The starting design was a 68-residue minibinder, modelled against the GTP-dependent dephospho-CoA kinase of Nitrososphaerota with one edge of its sheet along the target's N-terminal strand.

Target sequence: MASCPFDEDIVFGEEDKEKVRRPLGRLFEGRPPETTEKLAKHIMEIGPRMLIVVGDFSAKELRNVGIRADLYVVDGMVERHASGNFVEADALRIATENPAGTVSRKAVVALKQAISSGKRAVVYVKGEEDLLTLPAILLAPLNSIVVYGQPGVGAVSVEVTEEKKREVCGILVSVRAKRKGRTE

Starting binder: MKFKILSVEYYEDSNGNKHYLFTLEAVEPDEDGFKRIEVVFVEAKSPKEAYKRLKEEFKSKGWEVVEN

Computed backbone of the complex, before any changes:
Amino acid sequence: MASCPFDEDIVFGEEDKEKVRRPLGRLFEGRPPETTEKLAKHIMEIGPRMLIVVGDFSAKELRNVGIRADLYVVDGMVERHASGNFVEADALRIATENPAGTVSRKAVVALKQAISSGKRAVVYVKGEEDLLTLPAILLAPLNSIVVYGQPGVGAVSVEVTEEKKREVCGILVSVRAKRKGRTE
Amino acid sequence: MKFKILSVEYYEDSNGNKHYLFTLEAVEPDEDGFKRIEVVFVEAKSPKEAYKRLKEEFKSKGWEVVEN
Repeated sequence: MASCPFDEDIVFGEEDKEKVRRPLGRLFEGRPPETTEKLAKHIMEIGPRMLIVVGDFSAKELRNVGIRADLYVVDGMVERHASGNFVEADALRIATENPAGTVSRKAVVALKQAISSGKRAVVYVKGEEDLLTLPAILLAPLNSIVVYGQPGVGAVSVEVTEEKKREVCGILVSVRAKRKGRTE
Repeated sequence: MKFKILSVEYYEDSNGNKHYLFTLEAVEPDEDGFKRIEVVFVEAKSPKEAYKRLKEEFKSKGWEVVEN
């Protein structure tokens, strides 16, 4: 029996970042729009139980090619313009906080609320949303897809399997265990 | 501490071993105002056995799985 506790914030140090440096799933390398179109075709061919998109850029790119996610995890900031703010009409909106380099307990609760709602949802993150890819994979229904971006490289599509959830749990537990053993 | 089950997911691996994925939430918030989330992977021959093993593990920690 393995357990993945969220009793405290999980803080990634520099050495822990290596554990998530390689893509967690299939990498679609290249630039929009070609990368986005390939990713969209892949998503449509799979027909995932739930589509979760982490990051404002990936969220906008997929929506621009007609792919609508069930859950968006975004900071809501637009790089250049307020008129480009991410908005999803008729979606459940949940605000949360996630400090840089962290998987916060608060953000994990927000993700579970969104996933369990049975509604289209947007989780707006004050801070950084990128590490929230990990709890999104862990909490998503089996046979879901989680999409996230790798800046300057492409987009990653993670098919949510029990094996992938165990892999993510192992990463989180490993990072958590190291921090509990330190007094700094 | 008391937990309620939010979801249970089932998976059978290529060897025929059965896996149950429980997501649980604490009934009461802690002193910081958070309802703790636990995700638990159980290998068992049936849902009834998986639930029994979950309850036994939680009891060993002084925890209780509650019914809705």

In the binder's third strand, I37, V39 and F41 made backbone hydrogen bonds to target F6, C4 and A2. Its first two strands reached the target helices bearing K112, E162 and K165, while its loop residues D30 and D32 formed salt bridges with target R105. Every structure and binding outcome here was computed rather than measured. Each mutant was built on, and compared with, the best design so far, called the incumbent.

## Mutant 1: F34->G and F41->M

The mutant carrying F34->G and F41->M was predicted to bind far worse than the starting design. Loop residue F34 had rested on target K106, and F41 had nestled among target A2, L138, E162, K165, R166 and C169. Losing both rings plausibly removed useful packing, but the mutant could not be placed reliably, so its contacts were unknown.

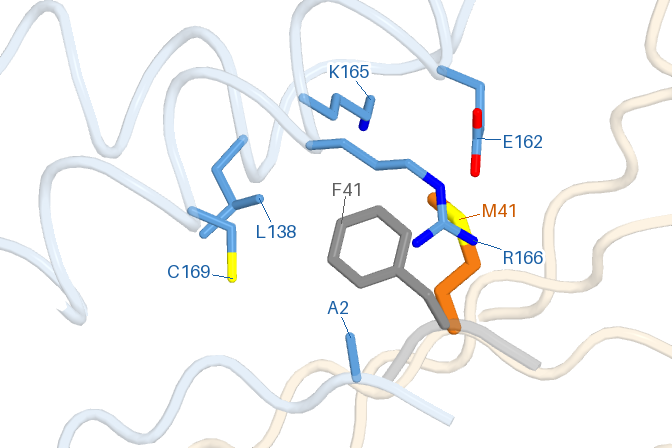
F41->M overlaid on the earlier pose near target A2, L138, K165, R166 and C169, with the old side chain gray, the new one orange and target residues blue. Only one of the repeated predictions is pictured each time, with dashes for its possible hydrogen bonds; only those that persist from model to model count as bonds in the text.

## Mutant 2: S14->K and E57->W

After S14->K and E57->W, the binder was predicted to hold the target more tightly. Position 14 made no lasting contact either way. In the binder's helix, E57 had touched target M1, whereas W57 lay against both M1 and S3. An uncharged ring may suit that patch better than a carboxylate, though neither substitution was tested alone. Both entered the new incumbent.

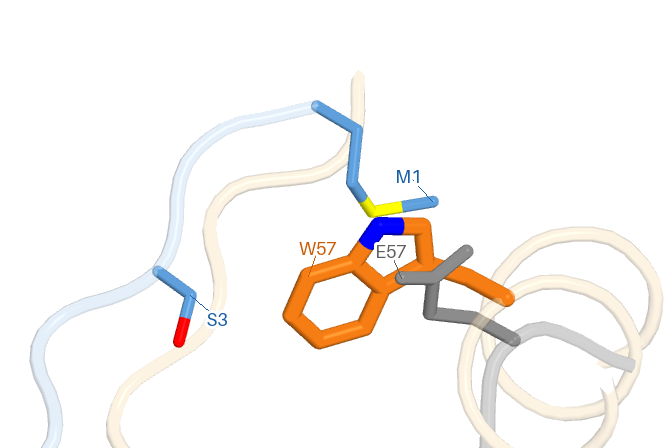
E57->W beside target M1 and S3.

## Mutant 3: V39->A and R53->A

Following V39->A and R53->A, the modelled binder bound far more weakly. A39 retained valine's backbone bond to target C4 and its contact with L138, while helix position 53 only grazed target M1 before and after. Elsewhere, binder E9 lost its salt bridge to target K165, and binder L21 left target E162. The shorter side chains may have supported the fold less well, but the local contacts did not explain so large a drop.

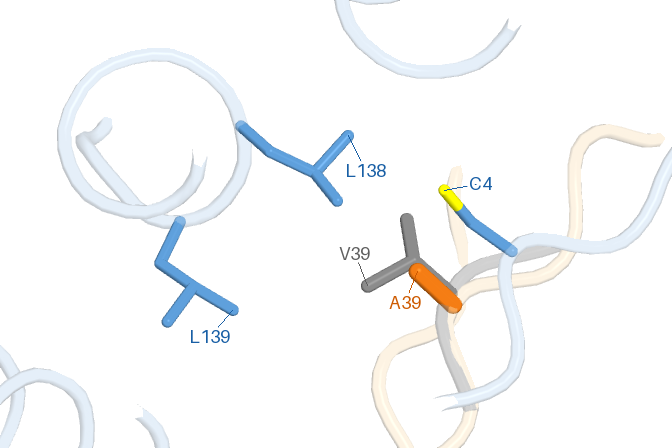
V39->A with target C4, L138 and L139.

## Mutant 4: F41->M

With F41->M alone, the predicted association deteriorated. Methionine kept the backbone bond to target A2 and still met K165, R166 and C169, but no longer packed against A2 or L138. A flexible chain perhaps filled this site less well than the ring in this background, despite new contacts from binder E9 to target R49 and binder I37 to target K112.

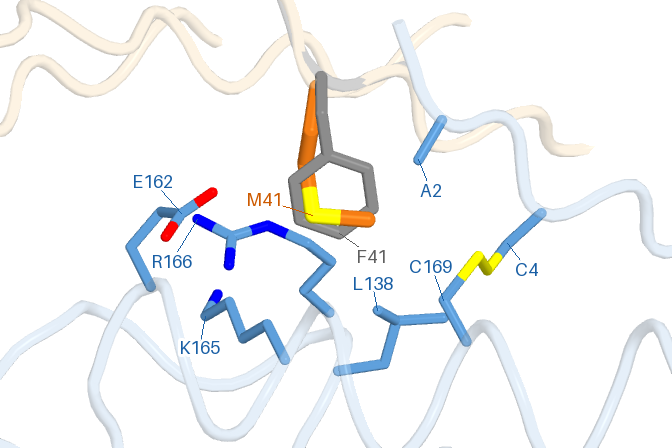
F41->M among target A2, L138, K165, R166 and C169.

## Mutant 5: D30->Y and W57->G

Given D30->Y and W57->G, computed binding stayed level, and the incumbent stood. In the loop, Y30 gave up the salt bridge to target R105 and merely brushed it and D7. G57 lost tryptophan's packing against target M1 and S3, while binder F34 moved from target K106 to F6 and V109. That more hydrophobic seat may have compensated, or the lost contacts may have mattered little.

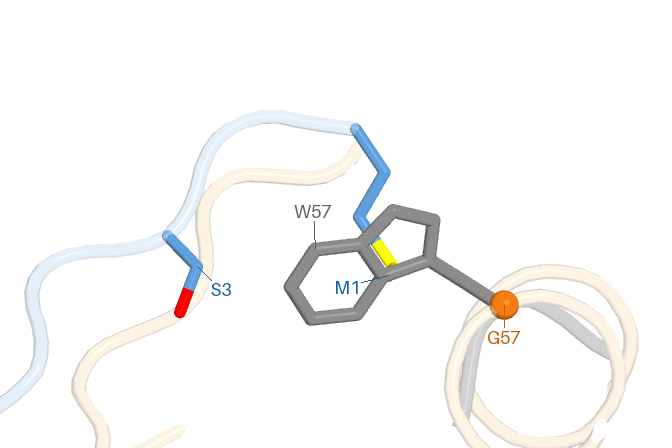
W57->G next to target M1 and S3.

## Mutant 6: V42->I and W57->E

In the model, V42->I and W57->E left the binder worse at binding. Third-strand position 42 touched target M1 with either side chain, while E57 kept target M1 but lost S3. Since glycine had been tolerated at 57, glutamate's charge may have mattered more than the missing ring, although every change there came with a second substitution.

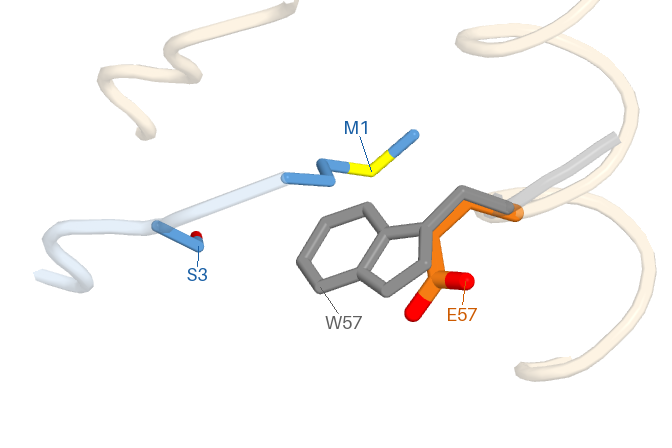
W57->E alongside target M1 and S3.

## Mutant 7: F34->G

The F34->G mutant was compared with the incumbent, and its predicted binding was worse. The ring had leaned on target K106, whereas glycine only skimmed target R105. Binder D32 picked up the contact with K106, and binder L21 lost target E162. Glycine probably cost the loop both nonpolar surface and stiffness.

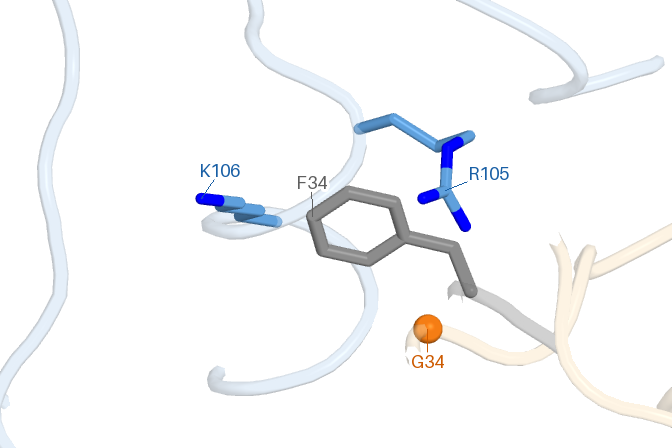
F34->G near target R105 and K106.

## Mutant 8: T23->Q

After T23->Q, the binder was expected to grip the target more tightly than the incumbent did. On the second strand, threonine had simply rested against target K112. Glutamine hydrogen-bonded to that lysine and to the backbone of target L139, and also packed against L139. Its longer reach and its amide, which can both donate and accept hydrogen bonds, likely suited these partners. Q23 was carried forward.

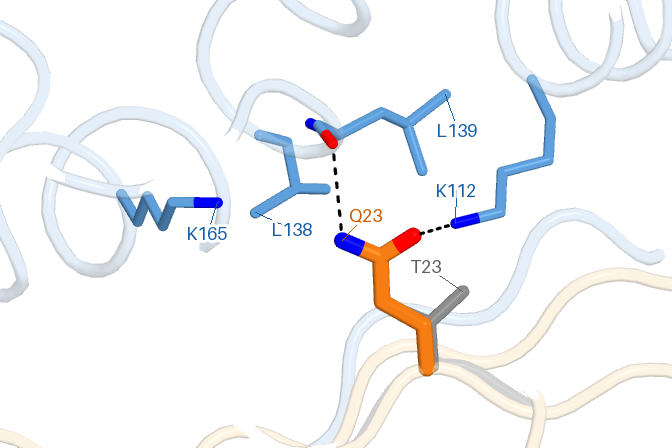
T23->Q amid target K112, L138, L139 and K165.

## Mutant 9: F41->M and W63->Y

Following F41->M and W63->Y, the binder was predicted to bind more strongly, and it became the incumbent. M41 lost phenylalanine's contact with target L138 but kept the rest, this time including the packing against A2. Loop position 63 had no persistent target contact as either residue.

Binder L21, F34 and I37 gained contacts with target L142, R105 and V109, respectively, while binder R36 lost its salt bridge to target D7 and binder I37 its packing against target F6. Because F41->M alone had fared worse earlier, Y63 or the Q23 background may have helped the binder settle differently. The contacts did not reveal which.

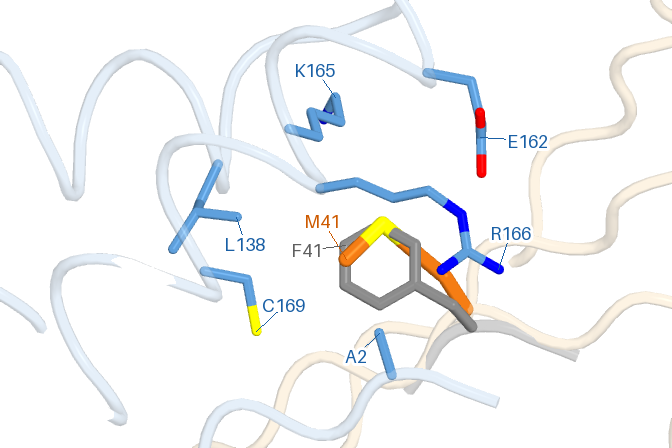
F41->M surrounded by target A2, L138, E162, K165, R166 and C169.

## Mutant 10: L6->P and L54->I

With L6->P and L54->I, the modelled association seemed to hold, and neither was kept. First-strand L6 had lain against target K112, which proline scarcely reached. Helix position 54 still only grazed target M1, and binder I37 gained target V108. Proline often disrupts strands, so this position appeared forgiving.

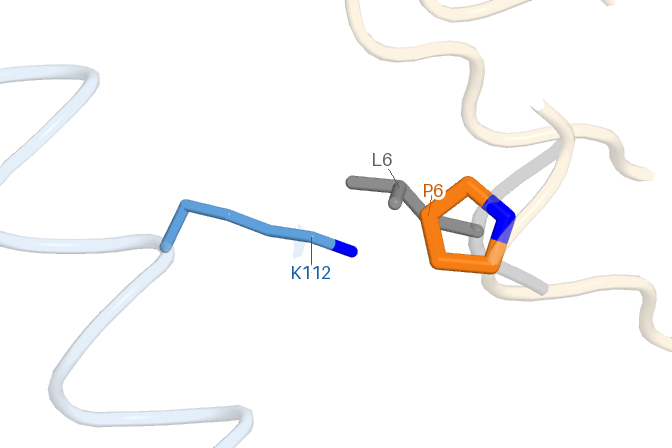
L6->P beside target K112.

## Mutant 11: Q23->Y and V40->F

Predicted binding stayed level given Q23->Y and V40->F, leaving the incumbent in place. Tyrosine still packed against target L139 but traded glutamine's hydrogen bonds for one to target K165, perhaps a fair exchange. In the third strand, F40 covered target M1 and S3 as valine had. Binder I37 gained target V108, while binder V42 lost target M1.

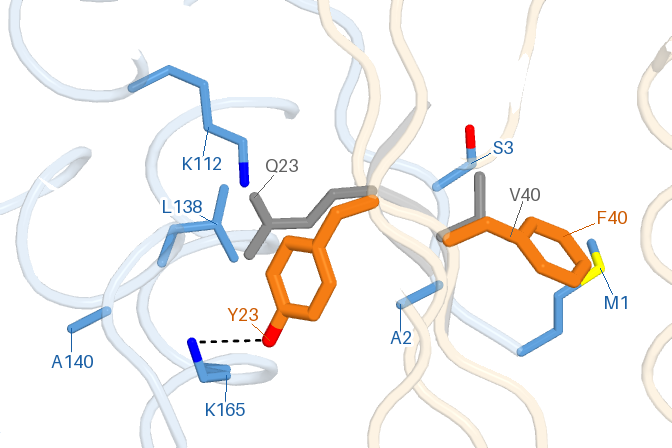
Q23->Y and V40->F with target M1, S3, K112, L138 and K165.

## Mutant 12: L6->V

In the model, L6->V left the binder no better or worse at binding, and it was not adopted. Like proline, the shorter valine nearly lost touch with target K112, and binder I37 again picked up target V108. Leucine's contact seemed dispensable.

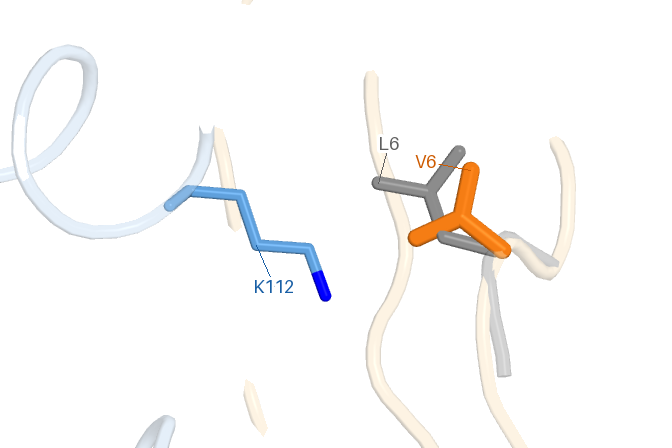
L6->V near target K112.

## Mutant 13: E38->R

Set against the incumbent, the E38->R mutant was predicted to bind far worse. This third-strand glutamate had hydrogen-bonded to target S3 and leaned on P5. Arginine kept the P5 contact and formed a salt bridge with target D7, but the bond to S3 disappeared, as did one from binder W57 to the same serine. The new charge pair apparently could not replace the hydrogen bonding beside the paired strands.

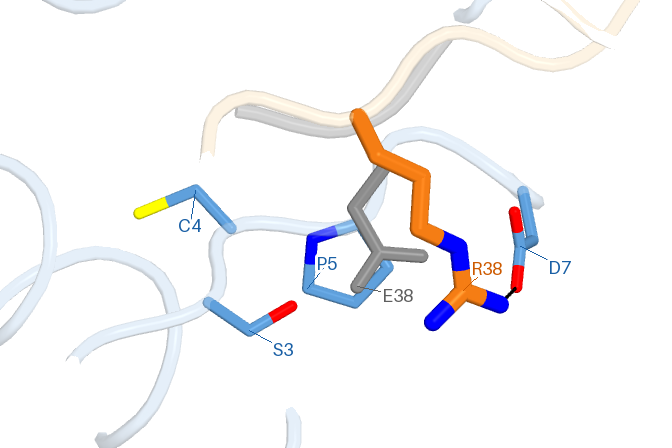
E38->R across from target S3, C4, P5 and D7.

## Mutant 14: V39->R and M41->I

After V39->R and M41->I, the binder was expected to hold the target far more loosely. These third-strand positions had paired with target C4 and A2, and M41 had also reached target K165, R166 and C169. No trustworthy placement emerged for the mutant. A long, charged arginine may fit poorly near target L138, but the branched isoleucine could also have contributed.

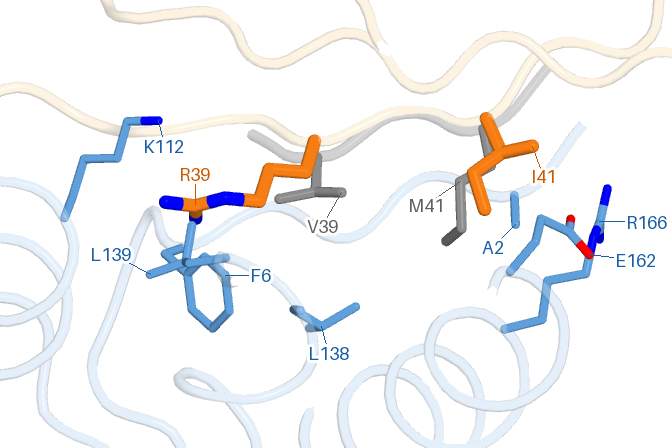
V39->R and M41->I overlaid on the earlier pose near target A2, F6, L138, L139 and R166.

## Mutant 15: L21->F

Following L21->F, the modelled binder bound more weakly. Second-strand leucine had fitted against target L142, E162 and K165, and phenylalanine lost L142. Binder H19 gained a hydrogen bond to target R166, but binder V40 and M41 stopped packing against target S3 and A2, respectively, and binder W57 lost its bond to S3. The larger ring may have nudged the sheet out of position.

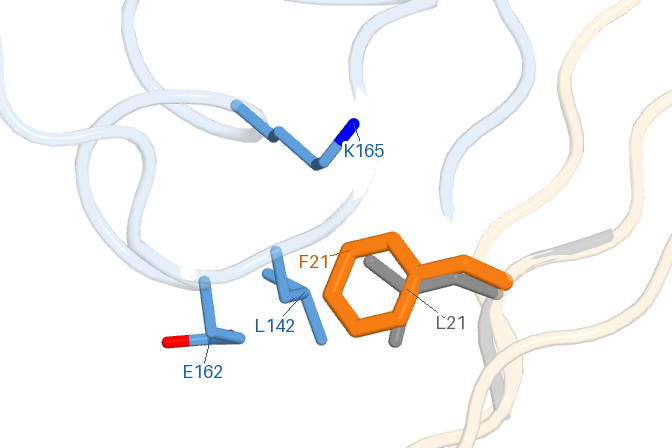
L21->F against target L142, E162 and K165.

## The final design

The best design was mutant 9, predicted to bind far better than the start. It carried S14->K, T23->Q, F41->M, E57->W and W63->Y.

Final binder: MKFKILSVEYYEDKNGNKHYLFQLEAVEPDEDGFKRIEVVMVEAKSPKEAYKRLKEWFKSKGYEVVEN

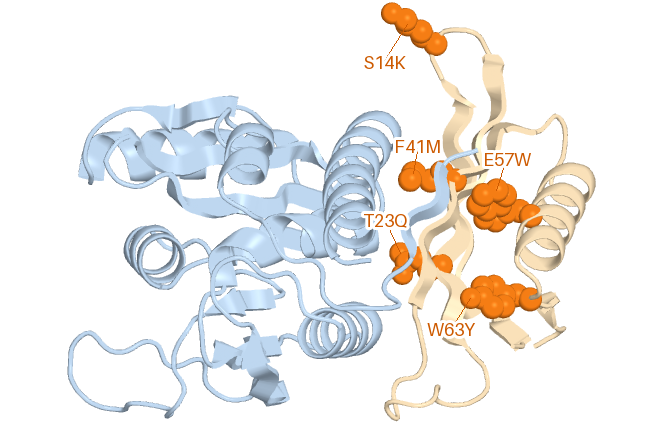
The final complex, with the target pale blue, the binder pale orange and side chains that differ from the start as orange spheres.

## What this target wants

The predictions favored a binder whose positions 37, 39 and 41 paired with the target's N-terminal backbone. Along that strand, they preferred glutamate at 38 to bond with target S3, valine at 39, and a sizeable nonpolar side chain at 41, either phenylalanine or methionine depending on context. Around it, they favored leucine at 21, a long hydrogen-bonding side chain such as glutamine or tyrosine at 23, phenylalanine at 34 and probably an uncharged residue at 57. Binder position 6 was permissive.

They disfavored arginine at 38, glycine at 34 and a bulky ring at 21. Both mutants that replaced V39 were predicted to bind far worse, so although each carried another substitution, keeping that valine looked the safer choice.